The target is a darcynin family protein from Burkholderiales: MHRDNVNRLQRPAAPVPPPRPYTVFMLLQAQPDWQALPREQREALCDDALMQVYNRFAAVRLRWHDASAFHGRCTDVLVWETTDLPEYHEAVATLRRHAFLDRQHFALLDVITTIPDGWREYAWETGMGDLSAVPQPA

The starting binder is a nanobody, numbered sequentially along its chain: QVKLEESGGGLVQAGGSLRLSCAASGSISSSYVIGWFRQAPGKEREFVADITLEYGSTYYADSVKGRFTIYRDNYKNTVYLQMNSLKPEDTAVYYCNADNLDTFEDYWGQGTQVTVSS

Structure prediction before any mutation:
């Protein structure tokens, strides 16, 4: 018990910075072959593809956003969150093998790799997120 | 641009083996995945196996796991598909594909016929 008390009083001060997060925006245009599928079939293909990604890639999250009501060419935006860009590439390969991102179903319009809350990067780099820090209007 | 040159197809008896080769040339980068798809007459093209150039990670369709092995030459952009324990249902045209995961620009070989007789 003496050792436990000493360990509590002598904490190393240097925190390990968390891994750098990325948000990747993948802008897609659905092709006629995808649009011709019945809705239930499209939903089943999406569910299967997402399940395969989630089953293999714990550091990758994927959300599917419908943009078709708001944009002239972009019908879908896939929003990827990851701390591991190589693992993201493996997840993209998984989807490219399956009907969800099949070459006949979607055209890639753009891929935009970002750092979420990049304006707060100095707080991140000090190893401490200041939860009370709120950006002030210029 | 990327060019893909396939070889190694042919006629083989059931239970036999073949090795396909895909030599990639041109503007190849670590962003590519190189692999194989196949298409039998009257069927849709289906995925067989691929390998990432960045990590050498491999992935196989369930129908070929344990029978086919994909690998690359460490010093060349050449990818091999070793096909063992071949079955008549493996009969198809096999296509090499190189797919850029950052742009979705992909390239296809001309295909090589594999015929497995019973």
């Amino acid at each position: 018990m003496h050792r436990d008390n000493v360990n509590r009083l002598q904490r190393p001060a240097a925190p390990v910075p968390p891994p750098r997060p990325y948000t990747v925006f993948m802008l897609l245009q659905a092709q006629p072959d995808w649009q011709a599928l019945p809705r239930e079939q499209r939903e089943a293909l999406c569910d299967d593809a997402l399940m395969q990604v989630y089953n293999r890639f714990a550091a990758v999250r994927l959300r599917w956003h419908d943009a078709s009501a708001f944009h002239g060419r972009c019908t879908d935006v896939l929003v990827w969150e990851t701390t591991d860009l190589p693992e993201y590439h493996e997840a993209v390969a998984t989807l490219r093998r399956h009907a969800f991102l099949d070459r006949q179903h979607f055209a890639l319009l753009d891929v935009i790799t970002t750092i979420p809350d990049g304006w707060r990067e100095y707080a991140w780099e000090t190893g401490m997120g200041d939860l009370s820090a709120v950006p002030q209007p210029a | 641009q990327v060019k893909l040159e396939e070889s190694g197809g042919g006629l083989v008896q059931a239970g036999g083996s073949l090795r396909l080769s895909c030599a990639a040339s041109g503007s190849i980068s670590s962003s590519y995945v190189i692999g194989w798809f196949r298409q039998a007459p009257g069927k849709e093209r289906e995925f067989v196996a691929d390998i990432t150039l960045e990590y050498g990670s491999t992935y196989y369709a369930d129908s070929v796991k344990g029978r086919f092995t994909i690998y690359r030459d460490n010093y060349k952009n050449t990818v091999y598909l070793q096909m063992n324990s071949l079955k008549p249902e493996d009969t198809a045209v096999y296509y090499c594909n190189a797919d850029n995961l950052d742009t979705f620009e992909d390239y296809w070989g001309q295909g090589t016929q594999v015929t497995v007789s019973s």

All structures and binding outcomes here are computed predictions, with nothing measured in an assay.

Say we put V33→F into the binder's CDR1. Gain, loss, or no real change in binding?

Prediction: Loss. Valine only grazes the target's helical A93. Phenylalanine packs against it, but the binder's D50 stops packing on target R97, so the ring may crowd its surroundings.

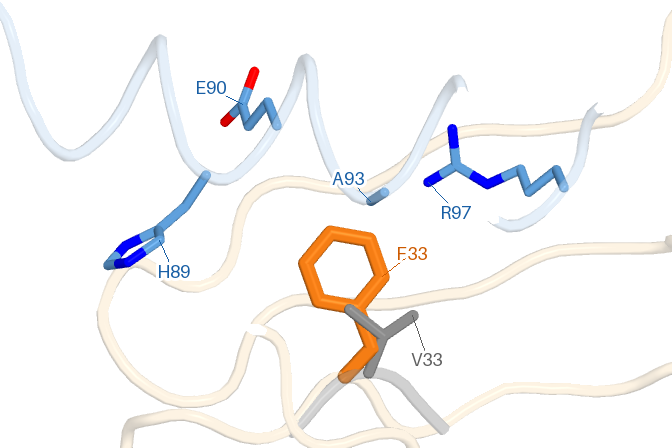
V33→F near target H89, E90, A93 and R97, with the old side chain gray, the new one orange and target residues blue. Throughout, dashed lines are the polar contacts of just the one model drawn; some don't hold up in repeat predictions, and the text doesn't count them.

What does D102→W, in CDR3, do to binding?

Prediction: It impairs binding severely. The aspartate hydrogen-bonds to target H89, whereas the tryptophan mutant finds no reliable pose. A bulky ring probably fits poorly where a small polar group sat.

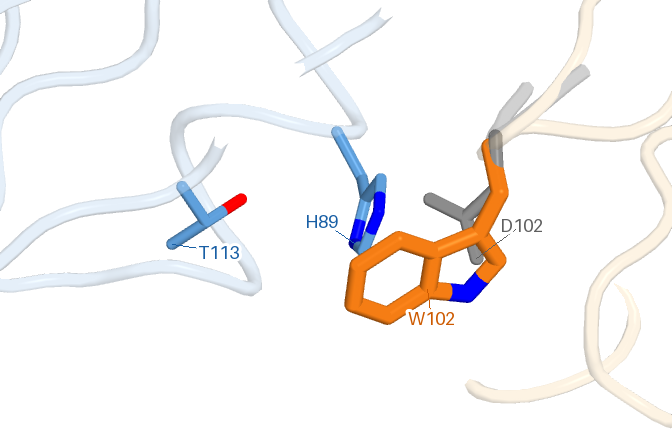
D102→W overlaid on the earlier pose, beside target H89 and T113.

Do T52→V in CDR2 and D106→N in CDR3 together favor binding or disfavor it?

Prediction: Neither, it seems. Either residue at 52 just brushes target E90, while N106 trades a salt bridge with target R103 for packing. The binder's Y55 gains contact with target H89, and D102 loses its hydrogen bond there. We keep the starting design.

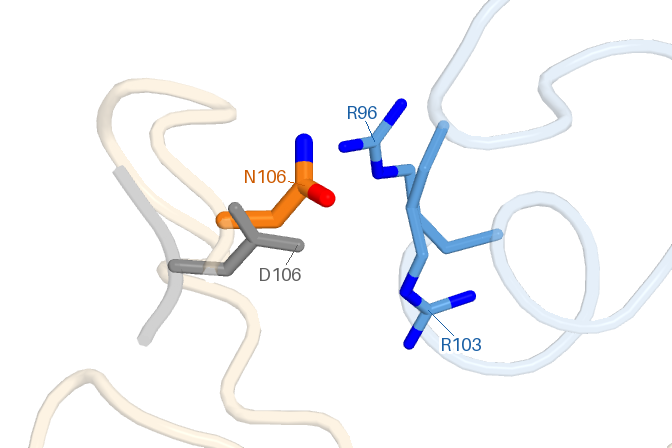
D106→N beside target R96 and R103.

Is binding preserved, improved, or reduced following V33→Y and CDR3's D99→Q?

Prediction: Greatly reduced. No dependable pose emerges. Neutral glutamine cannot make D99's salt bridges with target R96 and R103, and tyrosine adds bulk near A93. Either could be responsible.

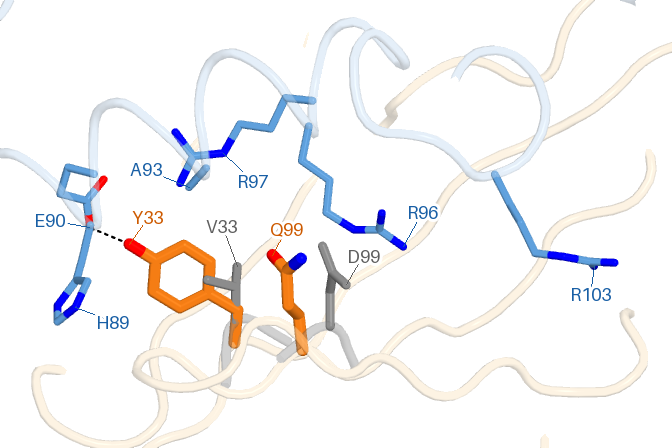
D99→Q and V33→Y among target residues including A93, R96 and R103.

True or false: with Y55→F in CDR2 and F104→Y in CDR3, the binder no longer binds as well as the best design so far?

Prediction: True, it binds far less well. Y55 originally rests on target P86, and F104 against the target's M26, V92, R96, L101 and L108. The mutant has no convincing pose. A hydroxyl may be unwelcome in that largely greasy pocket, though Y55→F could also contribute.

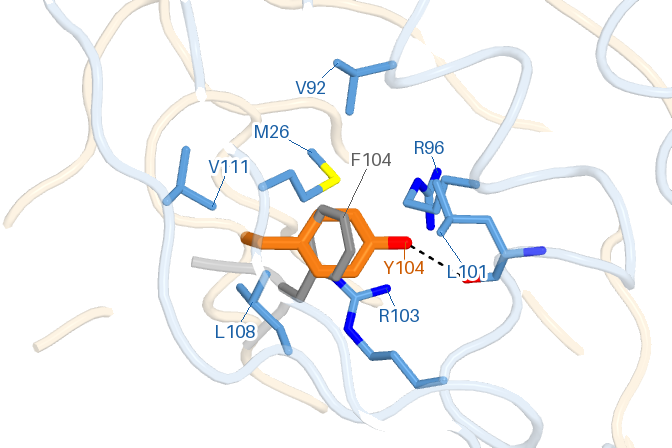
F104→Y near the target's M26, V92, R96, L101 and L108.

Is the mutant with D50→A in CDR2 and L101→W in CDR3 an upgrade or a downgrade?

Prediction: A large downgrade. Originally D50 forms a salt bridge with target R97, and the binder's L101 lies against target H89, V92 and A93. The mutant docks differently, with A50 on target M51 and W101 on target D47, L50, M51 and Y54. Lost charge, added bulk or both may dislodge it.

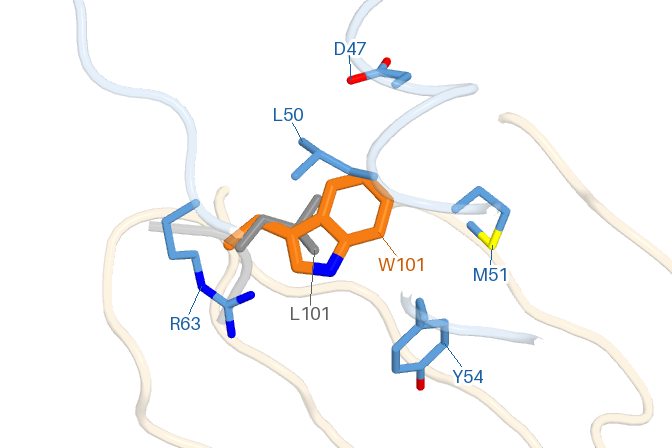
L101→W near target D47, L50, M51 and Y54, with the old binder overlaid on the new pose.

Say we engineer E54→A and Y55→R into CDR2. Gain, loss, or no real change?

Prediction: Gain. R55 keeps tyrosine's packing on target P86 and adds salt bridges to D84 and E90. E54 hardly reaches target H89, and A54 makes no consistent contact. Adding a positive charge and removing a negative one could both suit this acidic patch. This pair is now part of the best design so far.

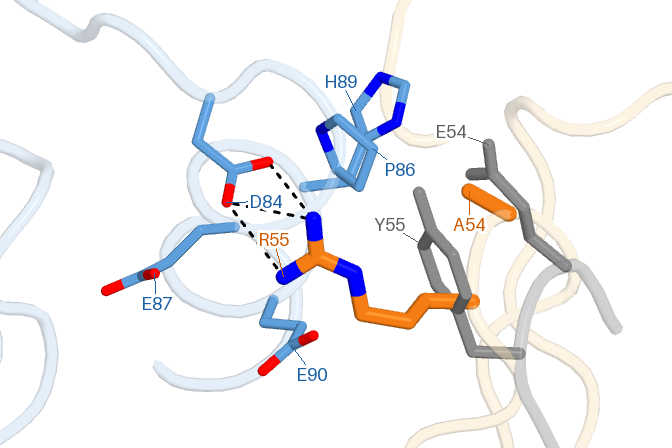
Y55→R and E54→A beside target D84, P86, E87, H89 and E90.

What effect does D106→Y have on binding?

Prediction: It leaves binding essentially unchanged. Like asparagine earlier, tyrosine packs against target R103 in place of the salt bridge, suggesting that this charge pair is dispensable. D106 stays.

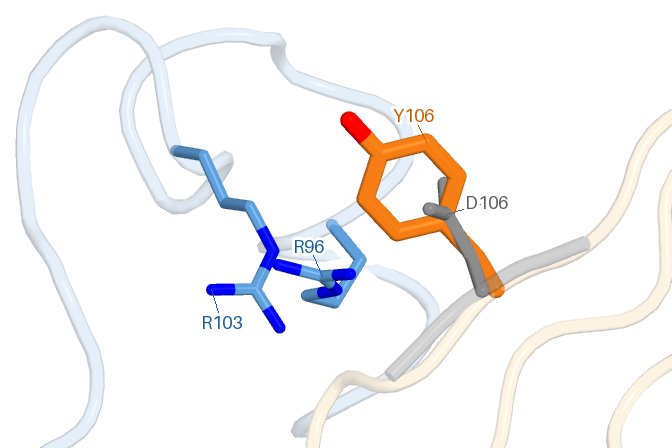
D106→Y beside target R96 and R103.

Does F104→A favor binding or disfavor it?

Prediction: Favors it. Alanine gives up the pocket contacts and a backbone hydrogen bond to target R96, and merely skims L108. Elsewhere, the binder's S31 gains packing on target H89, and T52 packs against and hydrogen-bonds to E90. Meanwhile, framework F47 leaves target R97, and R55 loses its salt bridge to E90. Removing the ring may let the loops settle more comfortably. We carry A104 forward.

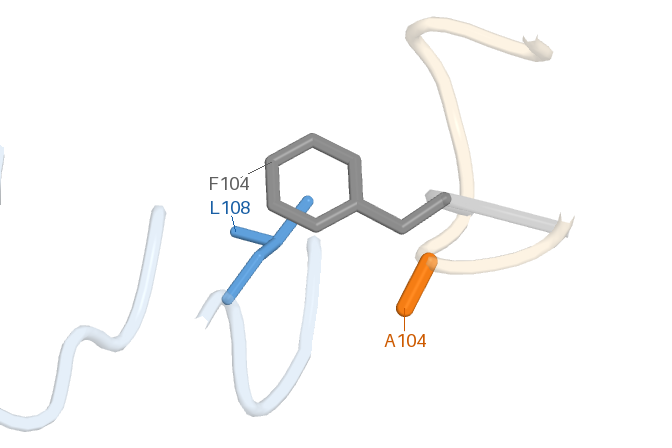
F104→A near target L108, with the old binder overlaid on the new pose.

Is binding preserved, improved, or reduced following A104→P?

Prediction: Improved. Proline packs against L108 and D110 on a target strand that alanine scarcely reaches. Its compact ring probably adds contact without phenylalanine's bulk, and may stiffen CDR3. P104 joins the best design so far.

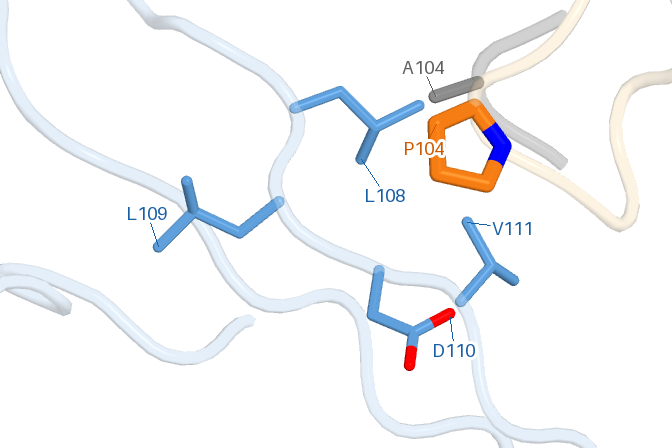
A104→P beside target L108, L109, D110 and V111.

True or false: with S30→R in CDR1 and D99→P, the binder no longer matches the best design so far?

Prediction: True, it binds much less well. S30 lightly touches target H89, but R30 finds no lasting partner. In a different pose, P99 lies against target A93 and R97, without aspartate's salt bridge to R96. Lost charge or a constrained backbone could explain this, although R30 may share the blame.

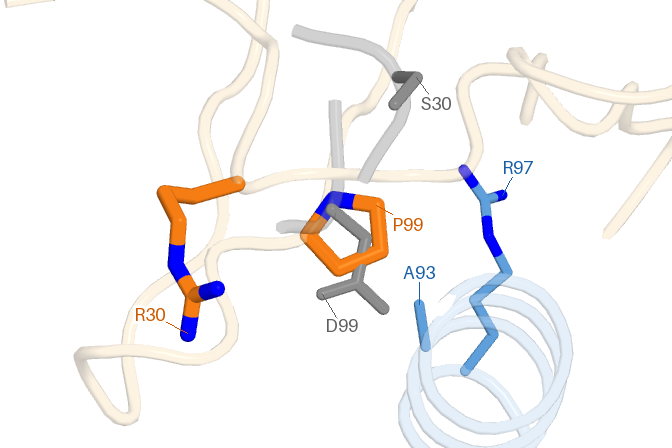
D99→P and S30→R with target A93 and R97, the old binder overlaid on the new pose.

Is the mutant with G56→R in CDR2 and D99→Y an upgrade or a downgrade?

Prediction: A downgrade. G56 grazes target E90, while the new arginine makes no stable contact. Y99 replaces the salt bridge to target R96 with packing. As the pose shifts, the binder's S31 and T52 lose their contacts, F47 returns to target R97, R55 regains its bridge to E90, and P104 reaches L109. D99's charge again looks useful, though this pair cannot isolate it.

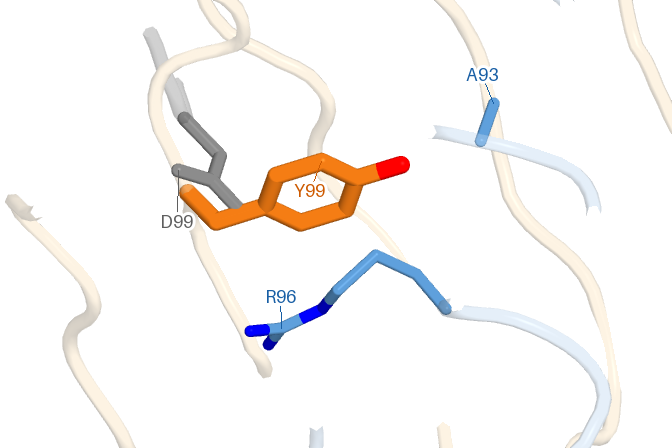
D99→Y beside target A93 and R96.

Say we introduce D102→T. Gain, loss, or no real change?

Prediction: Loss. Aspartate packs against and hydrogen-bonds to target H89, while threonine only brushes H89, L108 and V111. The binder's P104 also loses its packing on L108 and D110. Since tryptophan fares poorly too, aspartate's shape and charge may help position this loop.

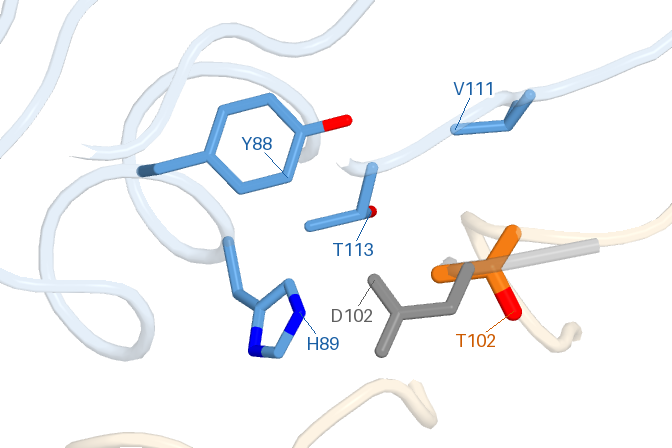
D102→T near target Y88, H89, V111 and T113.

What does V33→F do to binding in the best design so far?

Prediction: It impairs binding. The ring now packs on target A93, R96 and R97, where valine only skims A93. The added contacts do not explain the loss, though crowding is again plausible.

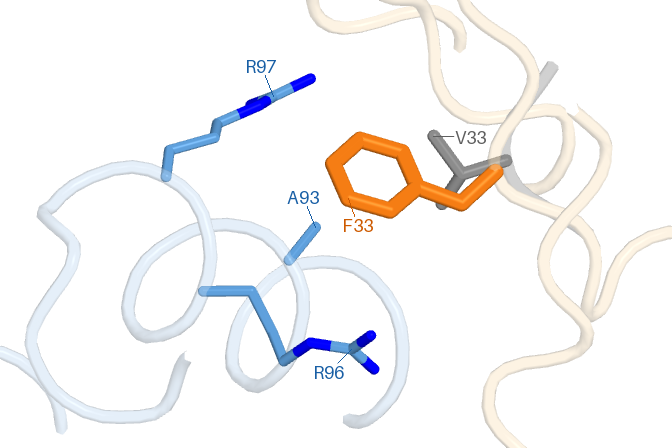
V33→F beside target A93, R96 and R97.

Does E105→K, in CDR3, favor binding or disfavor it?

Prediction: Neither, it seems. The target is in steady contact with neither side chain, which probably explains why reversing the charge matters little. E105 stays.

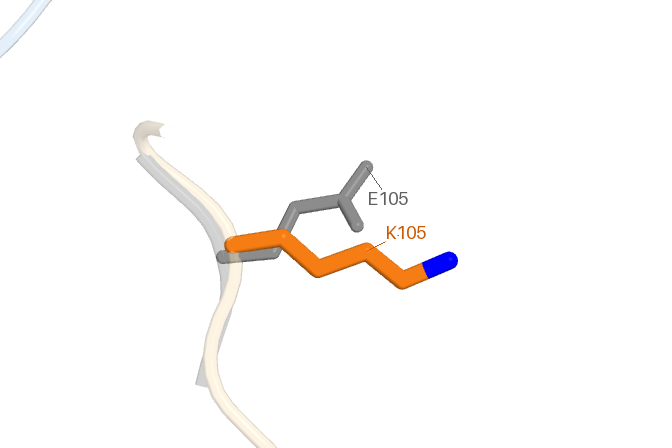
E105→K, with no target residue close enough to draw.

The best design overall carries E54→A, Y55→R and F104→P, and is predicted to bind far better than the start, with a confidently modeled interface: QVKLEESGGGLVQAGGSLRLSCAASGSISSSYVIGWFRQAPGKEREFVADITLARGSTYYADSVKGRFTIYRDNYKNTVYLQMNSLKPEDTAVYYCNADNLDTPEDYWGQGTQVTVSS

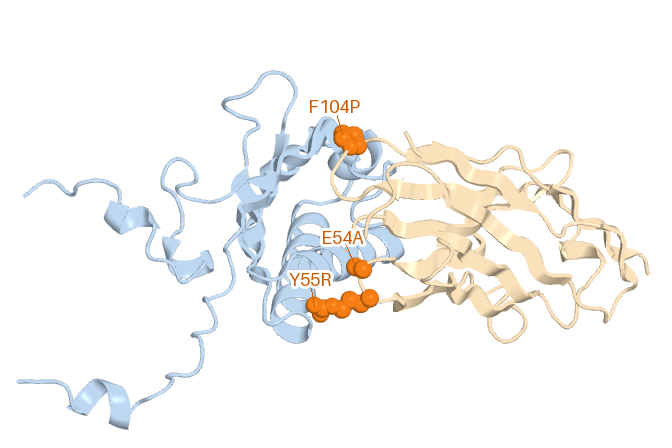
The final complex, with the target pale blue, the binder pale orange and side chains that differ from the start as orange spheres.

The predictions favor a binder that matches the charges along the target's helix from P86 to R97. At the acidic end, binder R55 forms salt bridges with D84 and E87 in the final model, A54 packs on P86, and the hydroxyl-bearing T52 and S57 hydrogen-bond to E90. At the basic end, the binder's acidic D50 and D99 pair with R97 and R96 respectively, while Y59 packs on R97. Those aspartates look worth keeping, though each was only replaced alongside another substitution.

In between, the models favor modest side chains: binder L101 against target H89, V92 and A93, with S31 and D102 also meeting H89. At binder position 104, a compact proline on the target's L108 and D110 does best. Positions 105 and 106 appear tolerant. Avoid aromatic bulk at 33, 102 and 104, and be wary of it at 101, since more contact need not mean better predicted binding.